# Side-chain replacements in a nanobody directed at a DUF3658 domain-containing protein

The nanobody covers a mostly helical surface of a DUF3658 domain-containing protein from an unclassified Micavibrio. Acidic and hydrophobic side chains share this surface, with an arginine-rich stretch alongside. All structures and binding outcomes here are computed, and none has been measured.

Target: MRRMSNDEIMSQADQDVLFDAMILECLDEEFTKINVLISKVFDALPEAGYTPHVDTGAEIAERLYILIDNGAVYVEGNMRRWRDAAVKLPD

Starting nanobody: QVQLQESGGGLVQPGGSLRLSCAASGFTFRNYEMRWYRQAPGEEREFVAFISFAGSLTNYADSVKGRFTISRDNGKNTLYLQMNSLKPEDTAVYFCVADDYLGNESWGQGTQVTVSS

The two are predicted to dock like this:
């Protein structure tokens, strides 16, 4: 997928690909608290050509949950109390 | 100010159905993940159901799977719990709970559900 240069023309599917890639890029093999990860992705988006808005944090979190559900991201802790949960790349 | 108001509770016979609603105001509802909890007299609060910010993912306690359905309408700022095949053990106060992605949690005041002959 080519880099999108303007979020005003970006489809939802293109945004999902970008956010998934940014989440995986901001993770490594050590656990990171979920709110820290979301903040890292949020802060990195402008350099990828995406301008964050008021809903962007929740949209990042939605993609994170999908990546956890499909096994691309490993979670430690109880998702029902996710503020104590931490995430990393799978081993 | 986060404000959550549950409604739709009441008395129902075993095997019956109820639909709970939770009206949200004072915040951007779509930026909150939502949960239902319940508490029976003398017991601790028990997780019932979860729905993600956009509704892409849901999760349920084993005791309610297949009987309860959580849903949300982000256009109406409302969370729902459809409760079918109700049993006496479902008798409890049901609470609507909102969490933002930063971990800030807010609770409603609850609505009573009583399942009894």
């Amino acid at each position: 997928m080519r880099r999108m240069s303007n979020d005003e023309i970006m489809s939802q599917a293109d945004q999902d690909v970008l956010f998934d890639a940014m989440i995986l890029e901001c993770l490594d093999e050590e656990f990171t608290k979920i709110n820290v990860l979301i903040s890292k992705v949020f802060d990195a988006l402008p350099e990828a050509g995406y301008t964050p808005h008021v809903d962007t944090g929740a949209e990042i979190a939605e993609r994170l949950y999908i990546l956890i559900d499909n096994g691309a991201v490993y979670v430690e802790g109880n998702m029902r109390r996710w503020r104590d949960a931490a995430v990393k790349l799978p081993d | 100010q986060v404000q959550l108001q549950e409604s739709g509770g009441g008395l129902v016979q075993p095997g019956g159905s109820l639909r709970l609603s939770c009206a949200a105001s004072g915040f951007t509802f779509r930026n909150y993940e939502m949960r239902w909890y319940r508490q029976a007299p003398g017991e601790e609060r028990e997780f019932v159901a979860f729905i993600s910010f956009a509704g892409s993912l849901t999760n349920y306690a084993d005791s309610v799977k297949g009987r309860f359905t959580i849903s949300r309408d982000n256009g109406k700022n409302t969370l729902y719990l459809q409760m079918n095949s109700l049993k006496p053990e479902d008798t409890a106060v049901y609470f609507c709970v909102a969490d933002d992605y930063l971990g800030n949690e807010s609770w409603g005041q609850g609505t009573q559900v009583t399942v009894s002959s």

Numbering is sequential along each chain rather than by an antibody scheme. Every replacement is in the nanobody and is made on the baseline, the best design so far.

Trial 1. N31->D and S56->Y are combined. N31 in CDR1 hydrogen-bonds to target D55 and the V54 backbone, while S56 in CDR2 hydrogen-bonds to target E62 and touches I66. The pair makes predicted binding much weaker. No reliable pose emerges; added charge near D55 or crowding near E62 could be responsible.

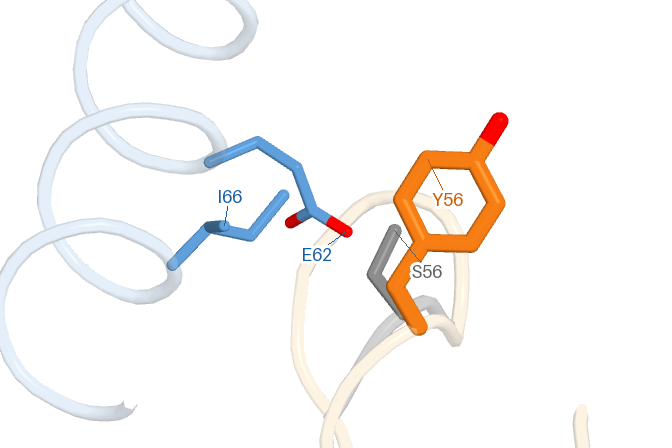
S56->Y overlaid on the earlier pose beside target E62 and I66, with the old side chain gray, the new one orange and the target blue. These views use one predicted model apiece and draw its polar contacts as dashes; the description keeps to bonds found in a majority of the models.

Trial 2. L57->I alters a CDR2 residue resting on target Y65, I66 and D69. Introducing it is predicted to raise binding, and it enters the baseline. Isoleucine keeps all three partners, and the nanobody's G55 backbone gains a hydrogen bond to target E62. Branching closer to the backbone may settle the loop against the helix.

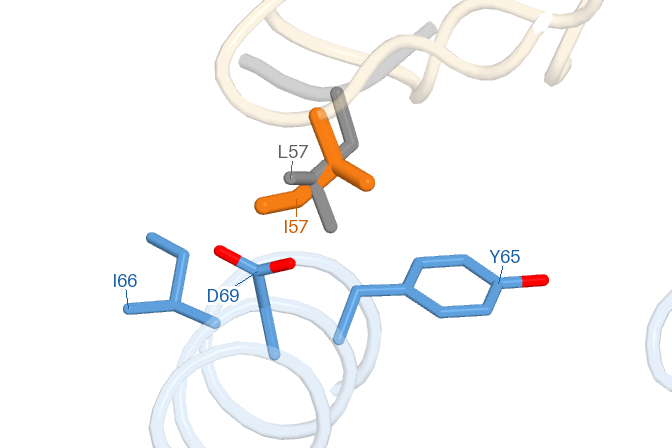
L57->I with target Y65, I66 and D69.

Trial 3. A54->D is paired with Y101->F. A54 in CDR2 touches target E62 and bonds to it through the backbone; Y101 in CDR3 lies against target I38, G57 and A58. In terms of predicted binding, this is a large step backward. The pose is uncertain. Aspartate may repel E62, though the lost tyrosine hydroxyl could also matter.

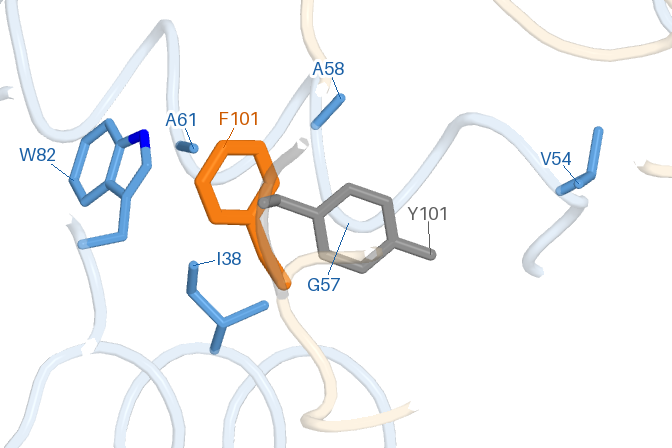
Y101->F with target I38, V54, G57, A58, A61 and W82.

Trial 4. N31->L and A54->G change residues that contact target D55 and A58, and target E62, respectively. Swapped into the baseline, they severely impair modelled binding. No dependable pose is found, so the loss of a polar group cannot be separated from a possibly looser CDR2.

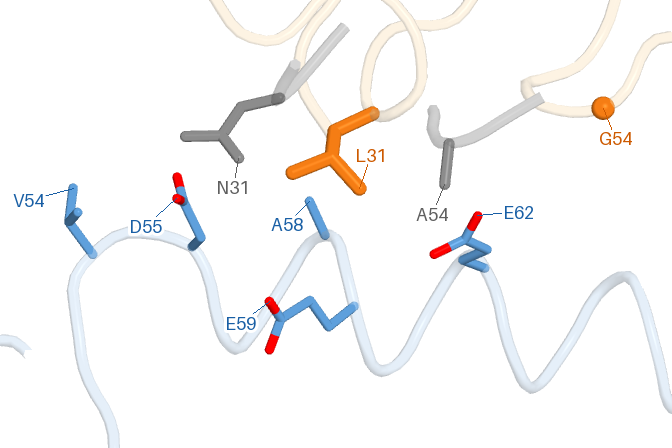
N31->L and A54->G with target V54, D55, A58, E59 and E62.

Trial 5. S56->G removes a side chain that hydrogen-bonds to target E62 and touches I66. Relative to the baseline, the variant is predicted to bind worse. Glycine keeps only the backbone bond, and nanobody G55 loses its own bond to E62. A new salt bridge from nanobody D99 to target R83 apparently fails to compensate.

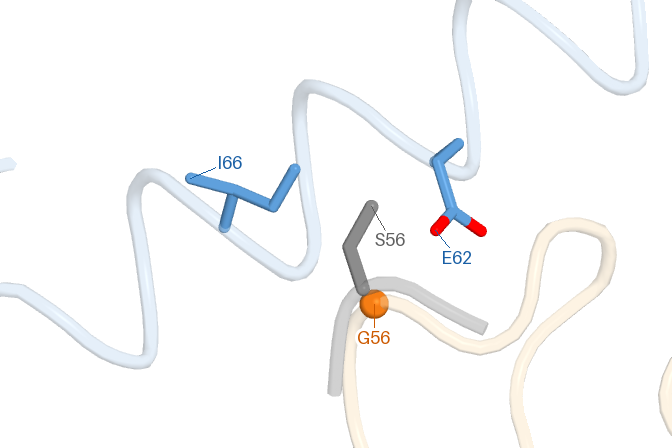
S56->G with target E62 and I66.

Trial 6. D100->F replaces a CDR3 residue whose backbone hydrogen-bonds to target W82. It makes computed binding far weaker. The nanobody adopts a different pose, with the phenylalanine only grazing W82. Aspartate may help maintain the loop's shape.

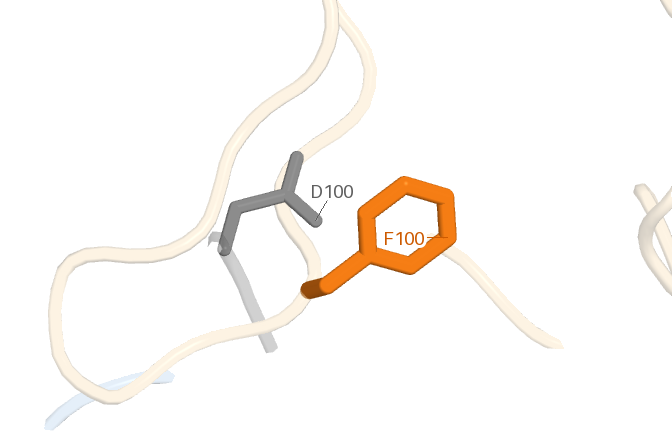
D100->F, with no target residue near enough to be drawn.

Trial 7. S52->T adds a methyl group to a CDR2 residue hydrogen-bonded to target E62. Introducing it is expected to leave binding about the same, and it is not retained. Threonine preserves the bond and touches target Y65, while nanobody Y101 gains contact with target W82. The hydroxyl common to both residues is probably what counts.

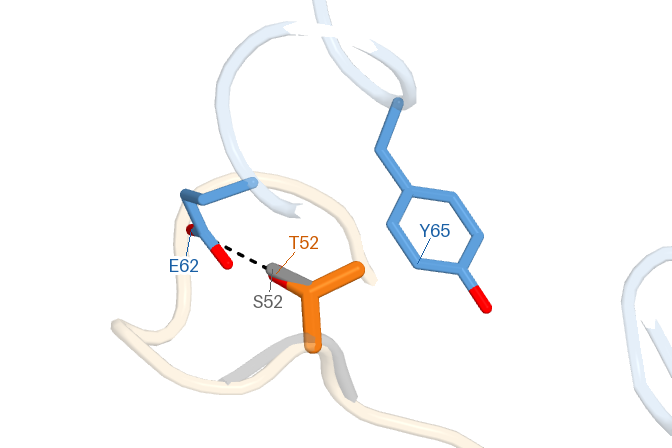
S52->T with target E62 and Y65.

Trial 8. R35->Y accompanies A54->F. R35 in CDR1 lies against target R80 and hydrogen-bonds to its backbone, while A54 contacts target E62. In terms of predicted binding, the pair is an improvement, and both join the baseline. Y35 rests on R80, and F54 spreads across target A58, E59 and E62, keeping the backbone bond. Salt bridges form from nanobody D99 and E105 to target R83 and R81, respectively, while nanobody N31 eases off target A58. Broader packing and one less positive charge near the target's arginines may both help, but neither replacement is tested alone.

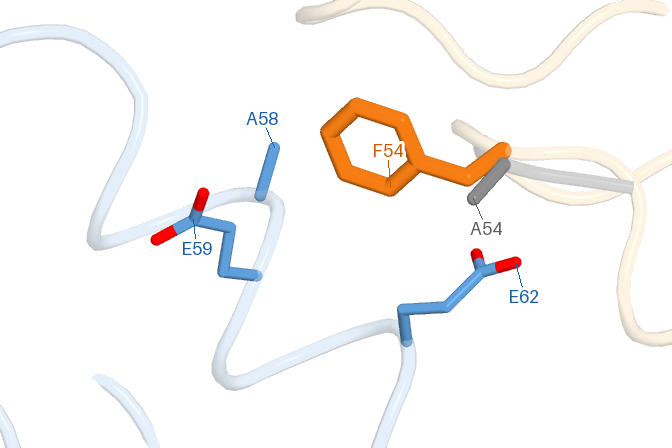
A54->F with target A58, E59 and E62.

Trial 9. N31->F enlarges a residue that now only brushes target V54, D55 and A58. Swapped into the baseline, it greatly impairs predicted binding. No credible pose results, which suggests that even this lightly engaged position cannot take a bulky hydrophobic ring.

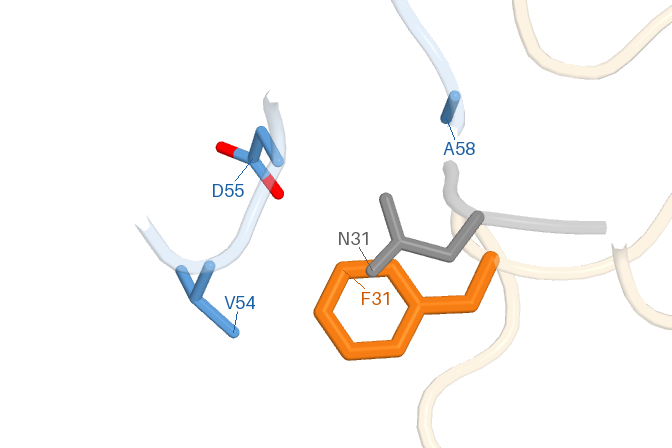
N31->F with target V54, D55 and A58.

Trial 10. E33->I is combined with F54->M. E33 in CDR1 hydrogen-bonds to target Y65, and F54 covers target A58, E59 and E62. Relative to the baseline, the variant is predicted to bind far worse. I33 touches target Y65 and W82 without the hydrogen bond, M54 no longer packs against E59, and nanobody Y101 loses contact with A58. Either replacement could account for the decline.

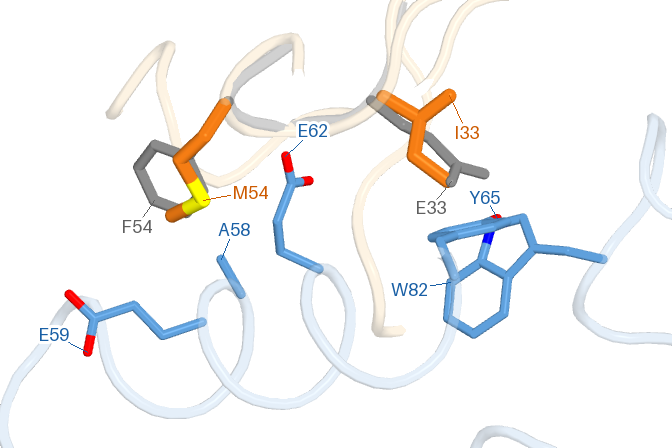
F54->M and E33->I with target A58, E59, E62, Y65 and W82.

Trial 11. G55->Y adds a side chain where the CDR2 backbone hydrogen-bonds to target E62. It makes modelled binding much weaker. The bond survives, so the contacts offer no explanation. The loop may need a backbone geometry that glycine adopts most easily.

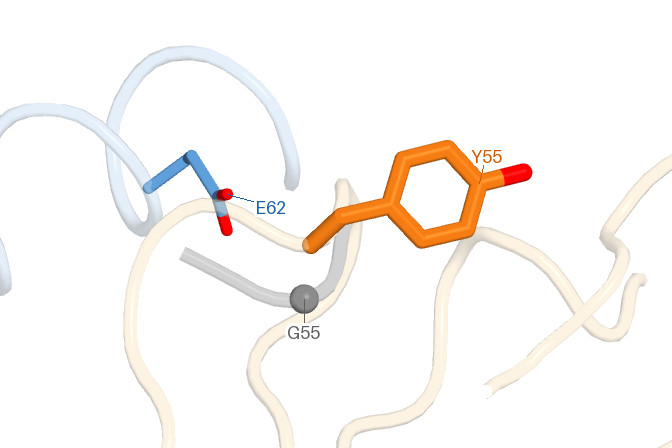
G55->Y with target E62.

Trial 12. N31->L is now made alone, at the residue lightly touching target V54, D55 and A58. Introducing it is predicted to lower binding sharply. Leucine sits against V54 and D55, and nanobody Y101 loses contact with A58. Together with trial 9, this suggests that a neutral polar amide suits the acidic surroundings better than a hydrophobic group.

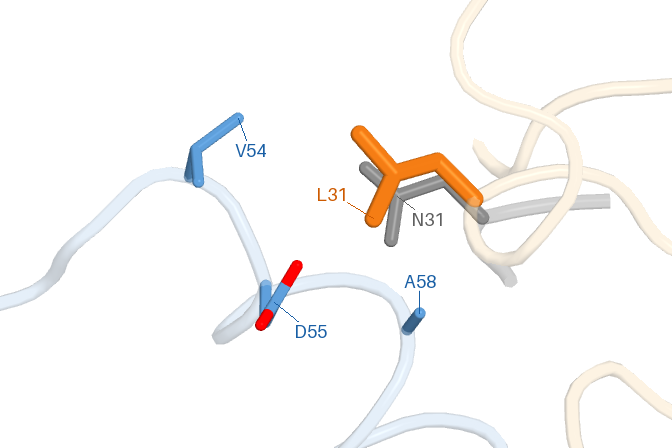
N31->L with target V54, D55 and A58.

Trial 13. E33->L replaces the glutamate hydrogen-bonded to target Y65. In terms of computed binding, it is a major step backward. Like isoleucine in trial 10, leucine meets target Y65 and W82 but cannot accept a hydrogen bond. Nonpolar contact seems a poor substitute for the carboxylate.

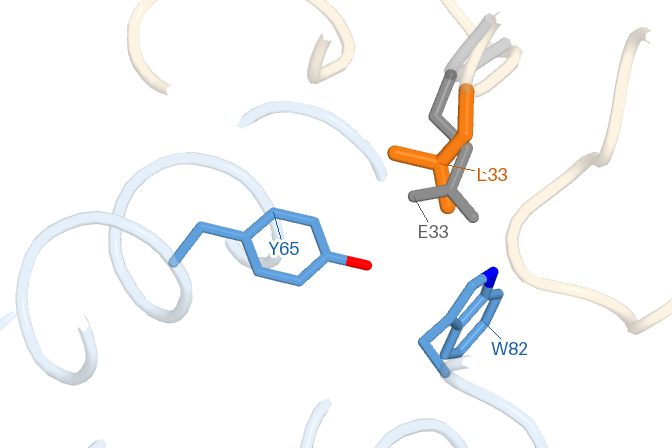
E33->L with target Y65 and W82.

Trial 14. T28->Y alters a CDR1 residue in marginal contact with target D55. Swapped into the baseline, it leaves predicted binding essentially unaltered and is not kept. Tyrosine lies against target V54 and D55 and hydrogen-bonds to the latter, but nanobody R30 stops packing on D55. Gain and loss may cancel.

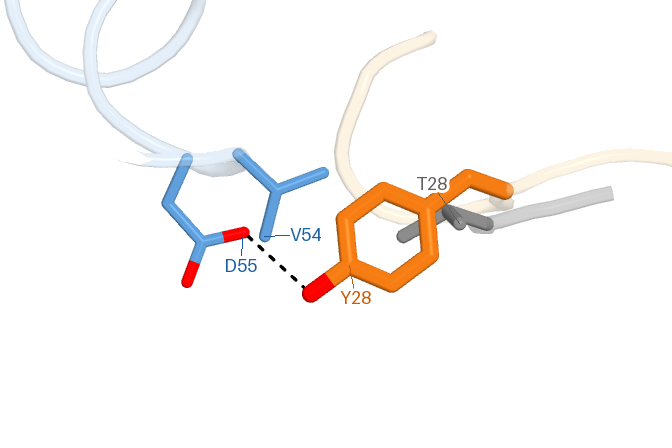
T28->Y with target V54 and D55.

Trial 15. I57->L restores the original residue where isoleucine contacts target Y65, I66 and D69. Relative to the baseline, the variant is expected to bind much worse. Leucine trades I66 for target W82, and nanobody Y101 loses target A58. As in trial 2, side-chain shape appears to influence how the nanobody sits.

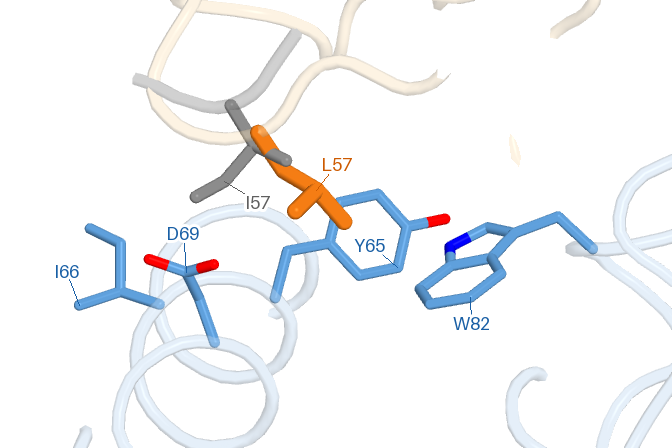
I57->L with target Y65, I66, D69 and W82.

Trial 16. Y35->R and I57->R replace residues resting on target R80 and on target Y65, I66 and D69, respectively. Together they make predicted binding far weaker. No pose can be trusted. R35 may repel target R80, and R57 may fit the largely nonpolar patch poorly despite the nearby D69, but their effects are not separated.

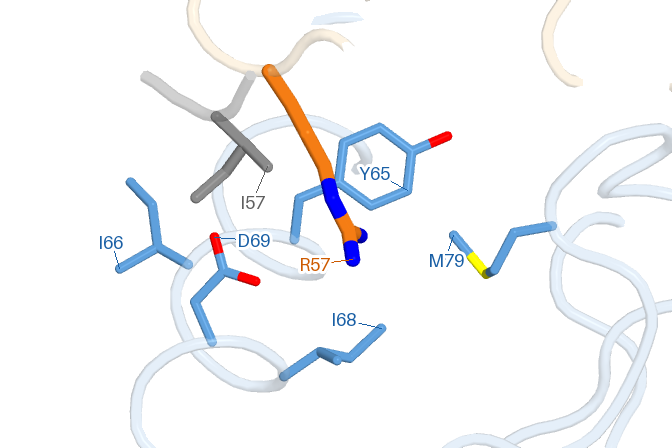
I57->R with target Y65, I66, I68, D69 and M79.

Trial 17. Y35->G is paired with S56->T. Y35 lies against target R80, while S56 hydrogen-bonds to target E62 and touches I66. Introducing both is predicted to lower binding greatly. Threonine reproduces the serine's contacts, whereas glycine has no consistent partner. The missing ring is the likelier cause, although it is not isolated.

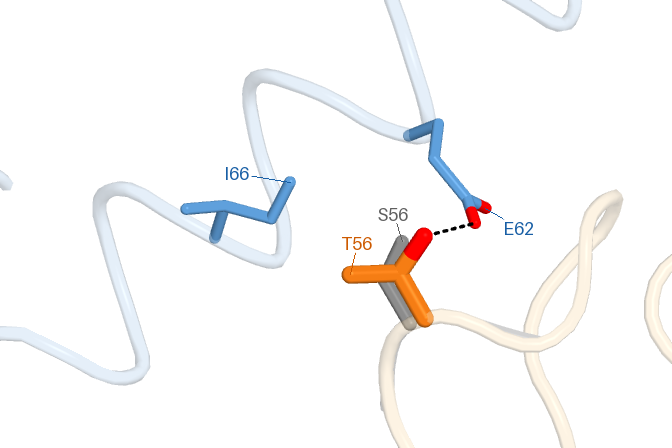
S56->T with target E62 and I66.

The best design is that of trial 8, carrying L57->I, R35->Y and A54->F. It is predicted to bind far better than the starting nanobody, with moderate confidence in the modelled interface.

Final nanobody: QVQLQESGGGLVQPGGSLRLSCAASGFTFRNYEMYWYRQAPGEEREFVAFISFFGSITNYADSVKGRFTISRDNGKNTLYLQMNSLKPEDTAVYFCVADDYLGNESWGQGTQVTVSS

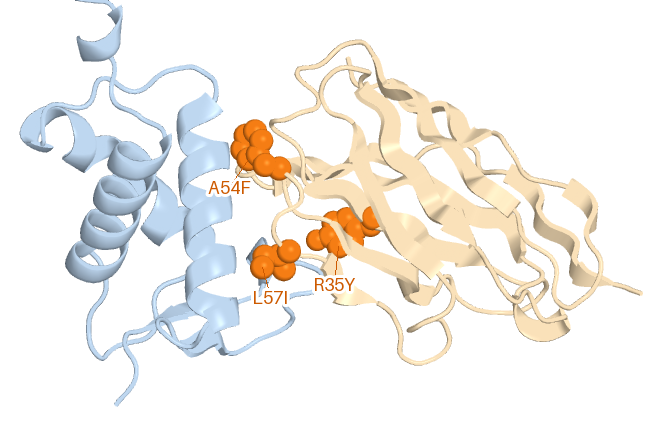
The final complex, with the target pale blue, the nanobody pale orange and side chains that differ from the start as orange spheres.

The predictions favor a binder that surrounds target E62 with CDR2 hydrogen bonds, from the backbone of residues 53 to 56 and from small hydroxyl side chains at 52 and 56. Along the same helix, they favor isoleucine at nanobody position 57 against target Y65, I66 and D69, and glutamate at 33 bonded to Y65. Aromatic residues supply much of the remaining contact: nanobody F50, F53, F54 and Y101 cover the helical face, and F47 and Y35 meet target R80, with F54 and Y35 favored as a pair. Complementary charges complete the interface, nanobody R30 facing target D55 and nanobody D99 and E105 facing target R81 and R83.

The predictions disfavor large hydrophobic residues in place of nanobody N31, E33 or D100, tyrosine in place of G55, and removal of the S56 side chain. Extra acid near the target's acidic helix and arginine at nanobody positions 35 and 57 also look unfavorable, though that evidence comes only from paired replacements.